Biochemist: Which surface of the target does this antibody Fv cover? The target is the CRISPR-associated endonuclease Cas1 from Bacteroidota, possibly just one domain.

Target: MIKRTLFFGNPAYLSTKNEQIVISYPNKEQETKTVAIEDIGVIVLENQQITITNGLLEKLTNNNVALINCDQYHLPIGLLMPLNGHTEQSERFKNQINASVPLKKKLMATNH

Starting Fv: VH: EVQLVESGGGLVQPGGSLRLSCAASGFTISSYDMSWVRQAPGKGLEWVSVIFDHGLTFYADSVKGRFTISRHNSKNTLYLQMNSLRAEDTAVYYCARRARRKSVWGQGTTVTVSS VL: DIVMTQSPSFLSASVGDRVTITCRASQGDLGNGLAWYQQKPGKAPKLLIYAASKLASGVPSRFSGSGSGTEFTLTISSLQPEDFATYYCQQVENPETWTFGQGTKLEIK

This is the structural model for those sequences.
């Protein structure tokens, strides 16, 4: 079965229970919804007012779900990936995190 | 105010195709779950399809593989593409917005499949 | 698909009567994921009850819903002449299918 894509273009609160993505809303006219994590391959966070629990991030990562966040212009700017993956890219990112404190200070120092 | 207006119904031969439209006003369709429901003459309501705010789509078994629900967010319009039409698809087709305290329905558009 | 079976399919009652319509799911546990609709001839359906028991906006308090899981009930506590209509339940707990019951036609004597 081809895994499906979720698009969150509106404010939402994302969490997990019983291997489901739990979607609740600040809009009281919207009912809480669930989606089975196993059915999902990609999640796109397009809206600036989306919250997500770390528990859900763990479940998504463990199930190889690609999580993409967007900027205020709806352009993709980030991708969540597993650090324990078998890809060269995840290993490079893992190594960068372990060494990243001096780099973060340098990047912050170049801002106005 | 909140309104849904269906169009695109008509008479079509078996095996033909038709696209229904549902123009929404007073709200953003991508913020809600949108559905198609049909009612054959003298019969009950039959759910046809849904597109959720998060983009997943689902279909009744009777139309799966023949019908496609979609939306065009900048036009604020919901669509139902109906292919390989059969006599049993003859019905009034409603679009509906799902919400907790109230549900908004269009007036319906009639599809007749007959040779 | 989950089949929703309404009982009775047809009901005749007098103004002032208490009327009860039931809806049963063929499988699963729907929790509170059930809605009730009223439809008058030539009109689109109107939502009466959501979340099994909560009144929709503008619905008279003589309508009530109860039940959970697999069996649900719509009650009209004192039937009025304008309540002549067909009533449908719809399961909405499984967001992947939104099946309706077959309907209950209510006639006023």
């Amino acid at each position: 079965m081809i895994k499906r894509t979720l698009f969150f273009g509106n404010p939402a609160y994302l969490s997990t229970k019983n291997e489901q993505i739990v979607i609740s809303y600040p809009n009281k006219e919207q009912e809480t919804k669930t989606v089975a994590i196993e059915d999902i391959g990609v999640i796109v966070l397009e809206n600036q007012q989306i919250t997500i629990t770390n528990g859900l991030l763990e479940k998504l990562t463990n199930n190889n779900v690609a999580l993409i966040n967007c900027d205020q212009y709806h352009l993709p700017i980030g991708l969540l990936m597993p650090l324990n993956g078998h890809t060269e890219q995840s290993e490079r990112f893992k190594n960068q995190i372990n060494a990243s404190v001096p780099l973060k200070k340098k990047l912050m120092a170049t801002n106005h | 105010e909140v309104q849904l207006v269906e169009s695109g119904g008509g008479l079509v031969q078996p095996g033909g195709s038709l696209r229904l439209s549902c123009a929404a006003s007073g709200f953003t369709i991508s913020s809600y779950d949108m559905s198609w429901v049909r009612q054959a003459p003298g019969k009950g309501l039959e759910w046809v399809s849904v597109i959720f705010d998060h983009g997943l789509t689902f279909y009744a078994d009777s139309v799966k593989g023949r019908f496609t629900i979609s939306r065009h967010n900048s036009k604020n319009t919901l669509y139902l593409q109906m292919n390989s039409l059969r006599a049993e698809d003859t019905a009034v087709y409603y679009c509906a917005r799902r919400a907790r305290r109230k549900s908004v329905w269009g007036q319906g558009t009639t599809v007749t499949v007959s040779s | 698909d989950i089949v929703m079976t309404q009982s009775p399919s047809f009901l005749s009652a007098s103004v002032g009567d208490r009327v009860t319509i039931t809806c049963r799911a063929s499988q699963g546990d729907l929790g509170n994921g059930l809605a009730w609709y009223q439809q008058k001839p030539g009109k689109a359906p109107k939502l009466l009850i959501y979340a099994a028991s909560k009144l929709a906006s503008g619905v008279p308090s003589r309508f009530s819903g109860s039940g959970s899981g697999t069996e649900f009930t719509l009650t009209i506590s004192s039937l009025q002449p304008e309540d002549f209509a067909t009533y449908y339940c719809q399961q909405v707990e499984n967001p992947e299918t939104w099946t309706f019951g077959q309907g209950t036609k209510l006639e006023i004597k």

Structural biologist: It covers the strands running from Arg4 to Phe8 and Lys33 to Val35, plus the loop around Glu29. Numbering is sequential along each chain, and residues without a VH or VL label are the target's. The structures are predicted, and every effect comes from comparing models, with nothing measured. Each mutant is built on and judged against the best design so far, the reference.

Biochemist: VH Asp53 forms a salt bridge with Lys33, rests on Tyr25, and hydrogen-bonds to Tyr25 and Gln30. What does Asp53Ile do?

Structural biologist: It is predicted to be very harmful, and the Fv can no longer be placed reliably. Isoleucine offers neither charge nor side-chain hydrogen bonds, which probably leaves this polar site unsatisfied.

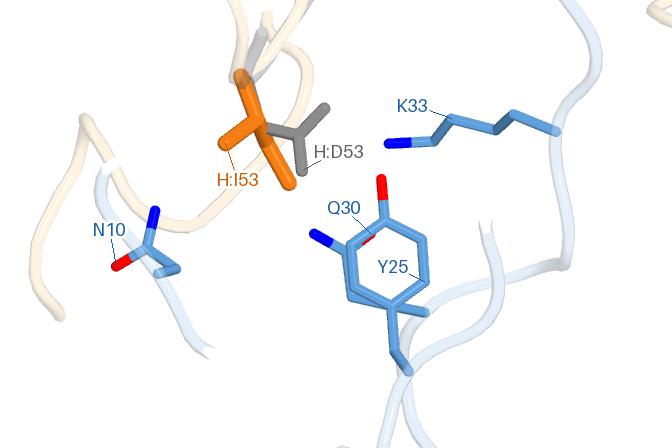
VH Asp53Ile overlaid on the reference pose near Tyr25, Gln30 and Lys33, with the old side chain gray, the new one orange and target residues blue. Dashes in these pictures mark polar contacts in a single prediction; the text follows the consensus of the predictions, so the two can differ.

Biochemist: VH Asp33 also pairs with Lys33, while VH Leu56 lies against Arg4 and Leu6. How about Asp33Asn with Leu56Ile?

Structural biologist: The pair is computed to be strongly unfavorable, leaving the binding mode uncertain. The lost charge, the altered branching or both could be responsible.

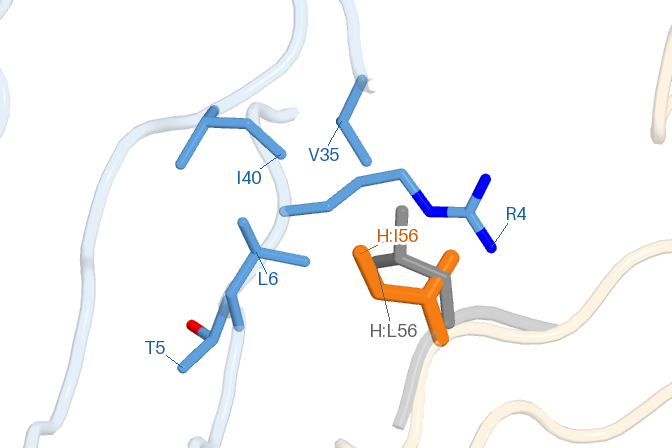
VH Leu56Ile overlaid on the reference pose near Arg4, Leu6 and Val35.

Biochemist: VH Arg101 meets Glu29 through packing, a salt bridge and a backbone hydrogen bond. And Arg101Lys?

Structural biologist: That is predicted to be harmless, though no improvement. The lysine makes no lasting contact, but VH Arg97 now pairs with Glu29 and may compensate.

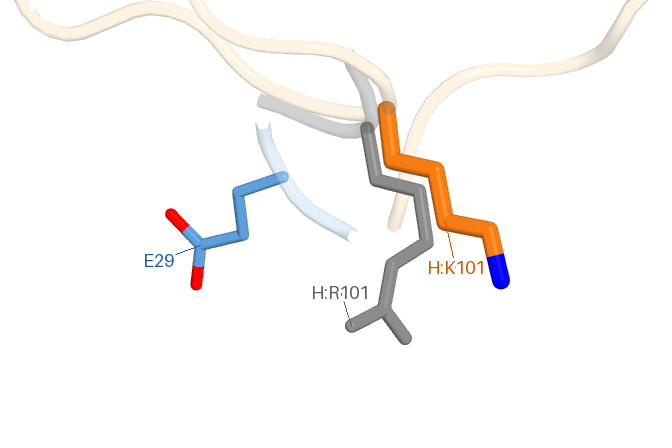
VH Arg101Lys beside Glu29.

Biochemist: The backbone of VH Thr57 hydrogen-bonds to Arg4. What happens with Thr57Glu?

Structural biologist: It is computed to be neutral. The bond persists, presumably because it depends little on the side chain.

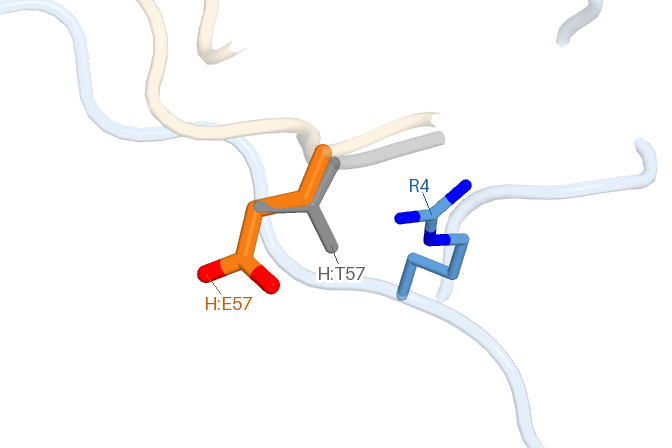
VH Thr57Glu beside Arg4.

Biochemist: VH Phe58 only grazes Arg4. Does Phe58Tyr matter?

Structural biologist: This mutation is computed to be favorable, and the mutant becomes the reference. Tyrosine touches Arg4 just as lightly, so the contacts don't explain the gain.

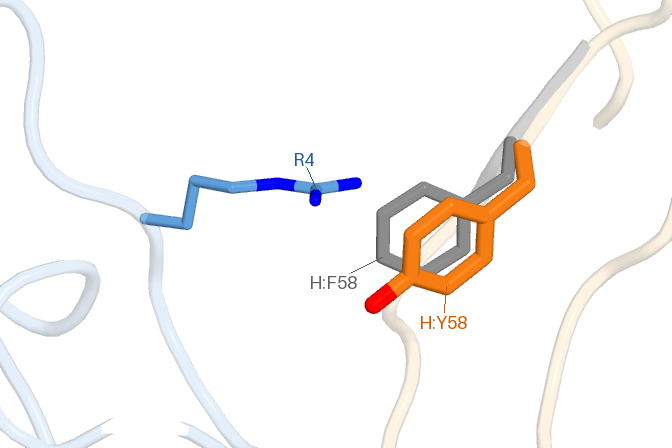
VH Phe58Tyr beside Arg4.

Biochemist: Suppose VH Tyr58Ile, at that light contact, is combined with VH Asp53Ile, at the site by Tyr25, Gln30 and Lys33.

Structural biologist: Together they are predicted to be severely harmful, with no trustworthy placement. Asp53Ile did the same alone, so we learn little about position 58.

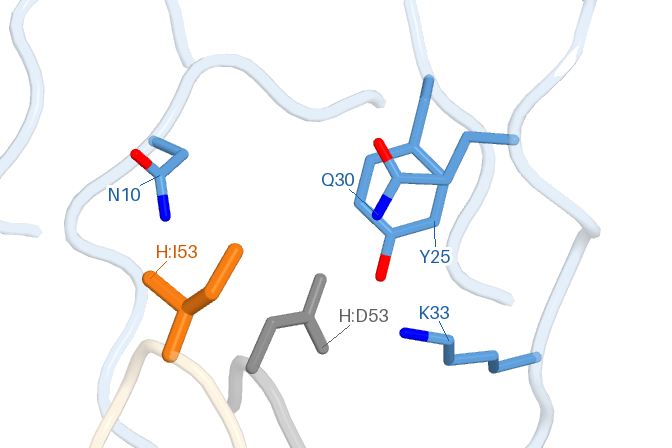
VH Asp53Ile overlaid on the reference pose near Asn10, Tyr25, Gln30 and Lys33.

Biochemist: VH Phe52 leans on Lys33, the salt-bridge partner of VH Asp53. What about Phe52Ile with Asp53Glu?

Structural biologist: That is computed to be highly unfavorable, again without a dependable pose. Glutamate keeps the charge but may be too long, or Lys33 may need the aromatic ring beside it. This mutant can't separate the two.

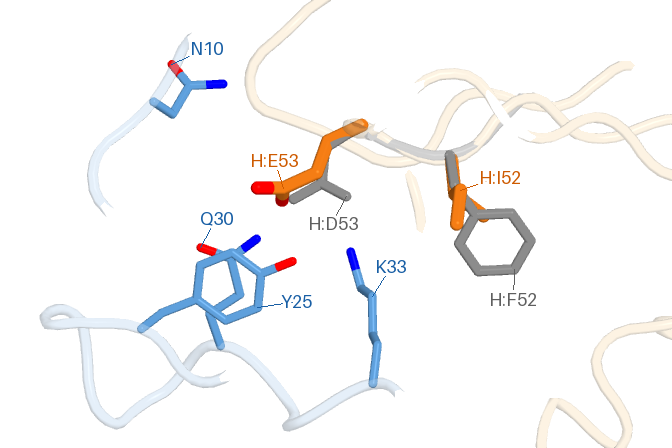
VH Phe52Ile and Asp53Glu overlaid on the reference pose near Tyr25, Gln30 and Lys33.

Biochemist: Back at VH Thr57, with its backbone bond to Arg4, how does Thr57Asp fare?

Structural biologist: It is predicted to be harmless, and the reference stands. Aspartate keeps that bond and adds a salt bridge with Arg4, to no net benefit. The pairing may barely repay the cost of shedding water.

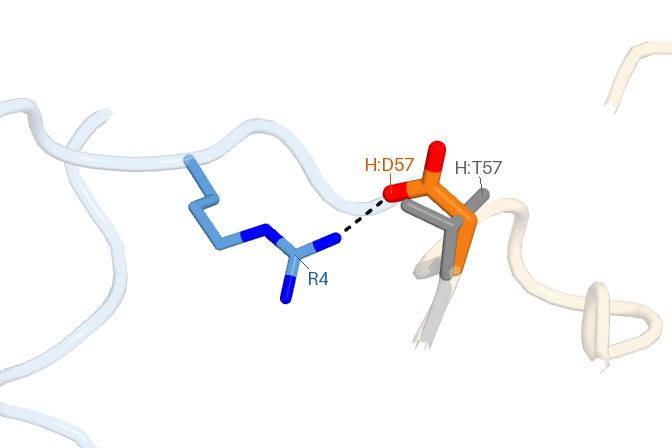
VH Thr57Asp beside Arg4.

Biochemist: VH His54 sits against Leu6, Phe8 and Ile23, bonding backbone to backbone with Phe7. VL Val92 has no regular partner. What of VH His54Phe with VL Val92Tyr?

Structural biologist: The combination is predicted to be helpful and gives a new reference. VH Phe54 keeps the old contacts and also reaches Lys33 and Val35, plausibly because a nonpolar ring suits this greasy patch. VL Tyr92 lies against Glu31 and hydrogen-bonds to it. Either or both could supply the gain.

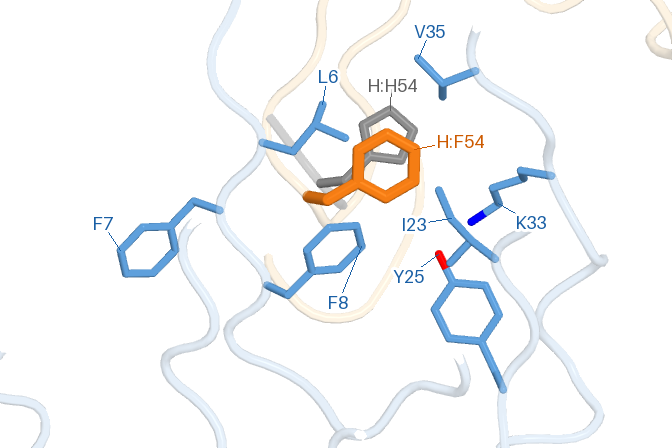
VH His54Phe among Leu6, Phe7, Phe8, Ile23, Lys33 and Val35.

Biochemist: With VH Phe54 on that patch and VH Ala99 just brushing Glu29, what do Phe54His and Ala99Asp do?

Structural biologist: They are computed to be very unfavorable. Histidine keeps the patch but loses Lys33, and the aspartate finds no stable partner. Backbone bonds from VH Arg100 and Arg101 to Glu29 disappear, as does the bond from VL Tyr92 to Glu31. Repulsion between VH Asp99 and Glu29 may unsettle the loop, although the histidine could contribute.

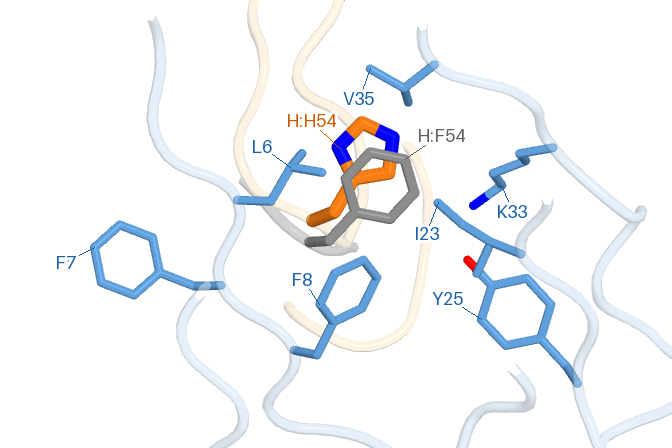
VH Phe54His among Leu6, Phe8, Ile23, Lys33 and Val35.

Biochemist: VL Pro95 makes glancing contact with Thr34. And Pro95Ile?

Structural biologist: It is predicted to be helpful, so it is carried into the reference. Isoleucine settles against Lys33, probably along its hydrocarbon stem, and the backbone of VH Lys102 gains a hydrogen bond to Glu29.

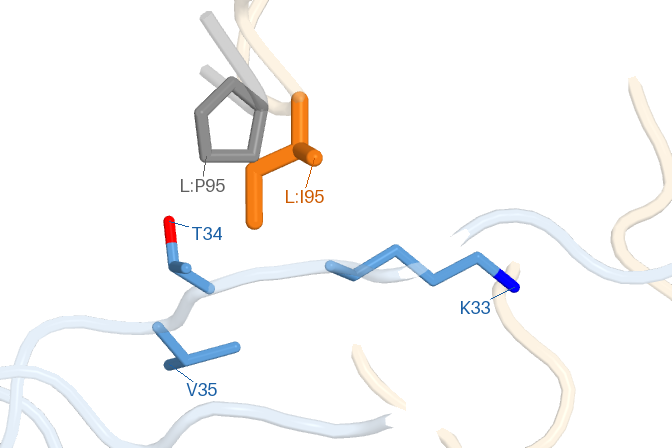
VL Pro95Ile near Lys33, Thr34 and Val35.

Biochemist: VH Leu56 now nestles against Arg4, Leu6 and Val35. What comes of Leu56Glu?

Structural biologist: This one is computed to be unfavorable. Glutamate forms a salt bridge with Arg4 and touches Thr5 and Leu6, while VH Tyr58 closes onto Arg4. But the Val35 contact goes, and a charge beside Leu6 likely costs more than the bridge returns.

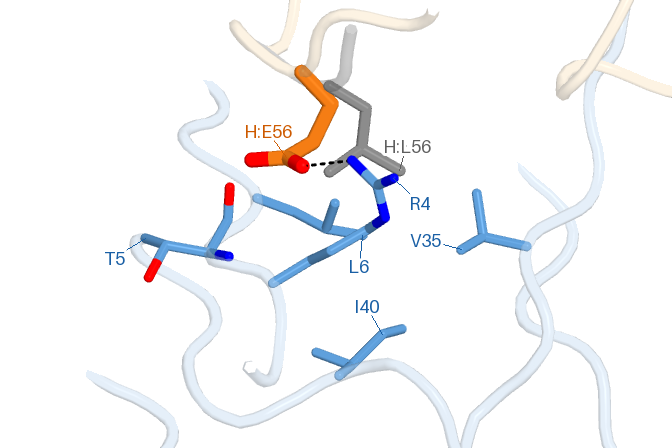
VH Leu56Glu near Arg4, Thr5, Leu6 and Val35.

Biochemist: VH Tyr32 skims Asn27, Glu29 and Gln30. How about Tyr32Gln?

Structural biologist: It is predicted to be harmful. Glutamine holds no steady contact, VH Ser31 loses its bond to Asn10, and VH Arg100 loses backbone bonds to Glu29. VH Arg98 presses on Glu31 but comes near the like-charged Lys33. The tyrosine ring may brace its neighbors.

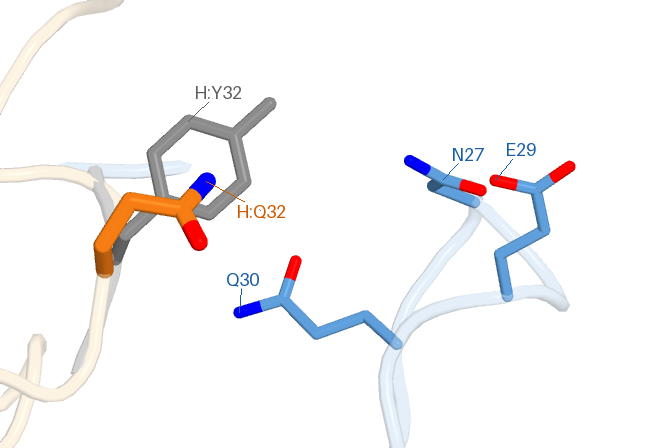
VH Tyr32Gln near Asn27, Glu29 and Gln30.

Biochemist: VH Asp53 still engages Tyr25 and bridges to Lys33. What does Asp53Asn do?

Structural biologist: That mutation is computed to be unfavorable. Asparagine keeps the packing and hydrogen bond with Tyr25, but the salt bridge goes, along with the bond from VH Lys102 to Glu29. Since isoleucine lost the pose altogether, both the charge and a small polar shape seem to count.

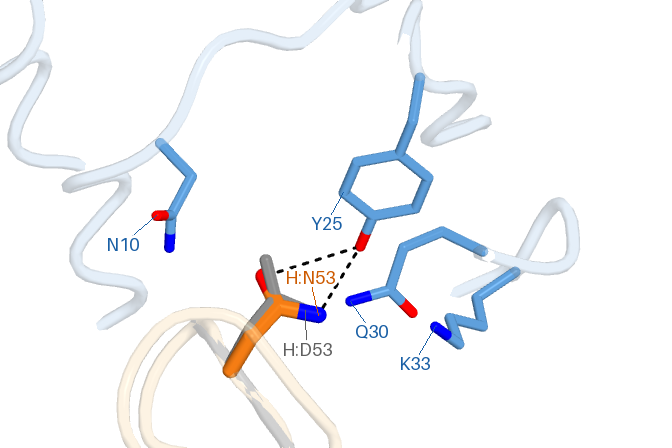
VH Asp53Asn near Tyr25, Gln30 and Lys33.

Biochemist: And Asp33His, at the other VH aspartate paired with Lys33?

Structural biologist: It is predicted to be harmful. Histidine rests against Lys33 without a salt bridge, and VH Asp53 loses its bridge too. The VL Tyr92 backbone gains a bond to Lys33, but VH Arg100 and Lys102 lose backbone bonds to Glu29. The aspartates probably position the lysine together.

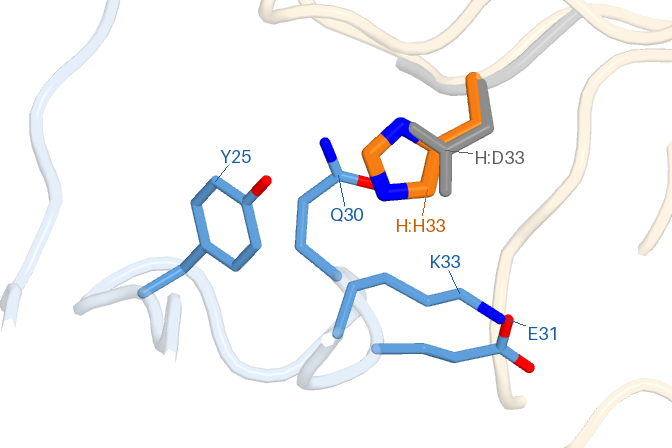
VH Asp33His near Glu31 and Lys33, with the earlier binder overlaid on the new pose.

Biochemist: Which design comes out best?

Structural biologist: The one carrying VH His54Phe and Phe58Tyr with VL Val92Tyr and Pro95Ile. It is computed to be far more favorable than the start, and its interface is modelled with confidence.

Final Fv: VH: EVQLVESGGGLVQPGGSLRLSCAASGFTISSYDMSWVRQAPGKGLEWVSVIFDFGLTYYADSVKGRFTISRHNSKNTLYLQMNSLRAEDTAVYYCARRARRKSVWGQGTTVTVSS VL: DIVMTQSPSFLSASVGDRVTITCRASQGDLGNGLAWYQQKPGKAPKLLIYAASKLASGVPSRFSGSGSGTEFTLTISSLQPEDFATYYCQQYENIETWTFGQGTKLEIK

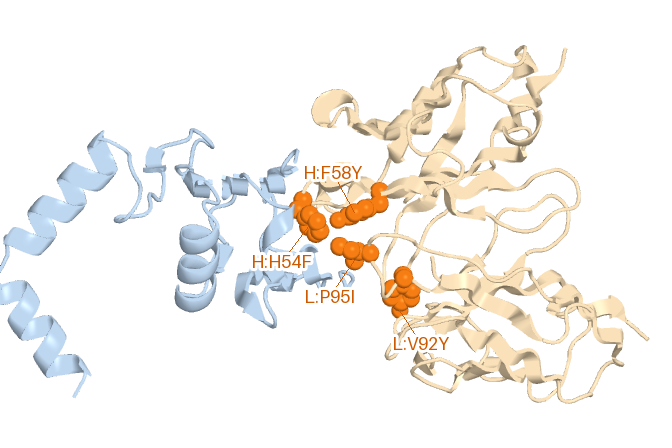
The final complex, with the target pale blue, the Fv pale orange and side chains that differ from the start as orange spheres.

Biochemist: So what does this target want from a binder?

Structural biologist: The predictions favor surrounding Lys33 with aspartates at VH 33 and 53, and with nonpolar packing from VH Phe52 and VL Ile95. The patch around Leu6, Phe8, Ile23 and Val35 suits hydrophobic side chains, as in VH Phe54 and Leu56. The loop bearing Glu29 and Glu31 is held by backbone bonds from VH 100 to 102, a salt bridge from VH Arg98, and VL Tyr92. The benefits of VH Phe54 and VL Tyr92 are seen only together. Tyrosine is preferred at VH 32 and 58 despite little direct contact, while VH 57 tolerates acids and VH 101 accepts lysine.

The predictions argue against removing either charge that pairs with Lys33, trading the packing at VH 56 for a salt bridge and, less certainly, placing an acid beside Glu29.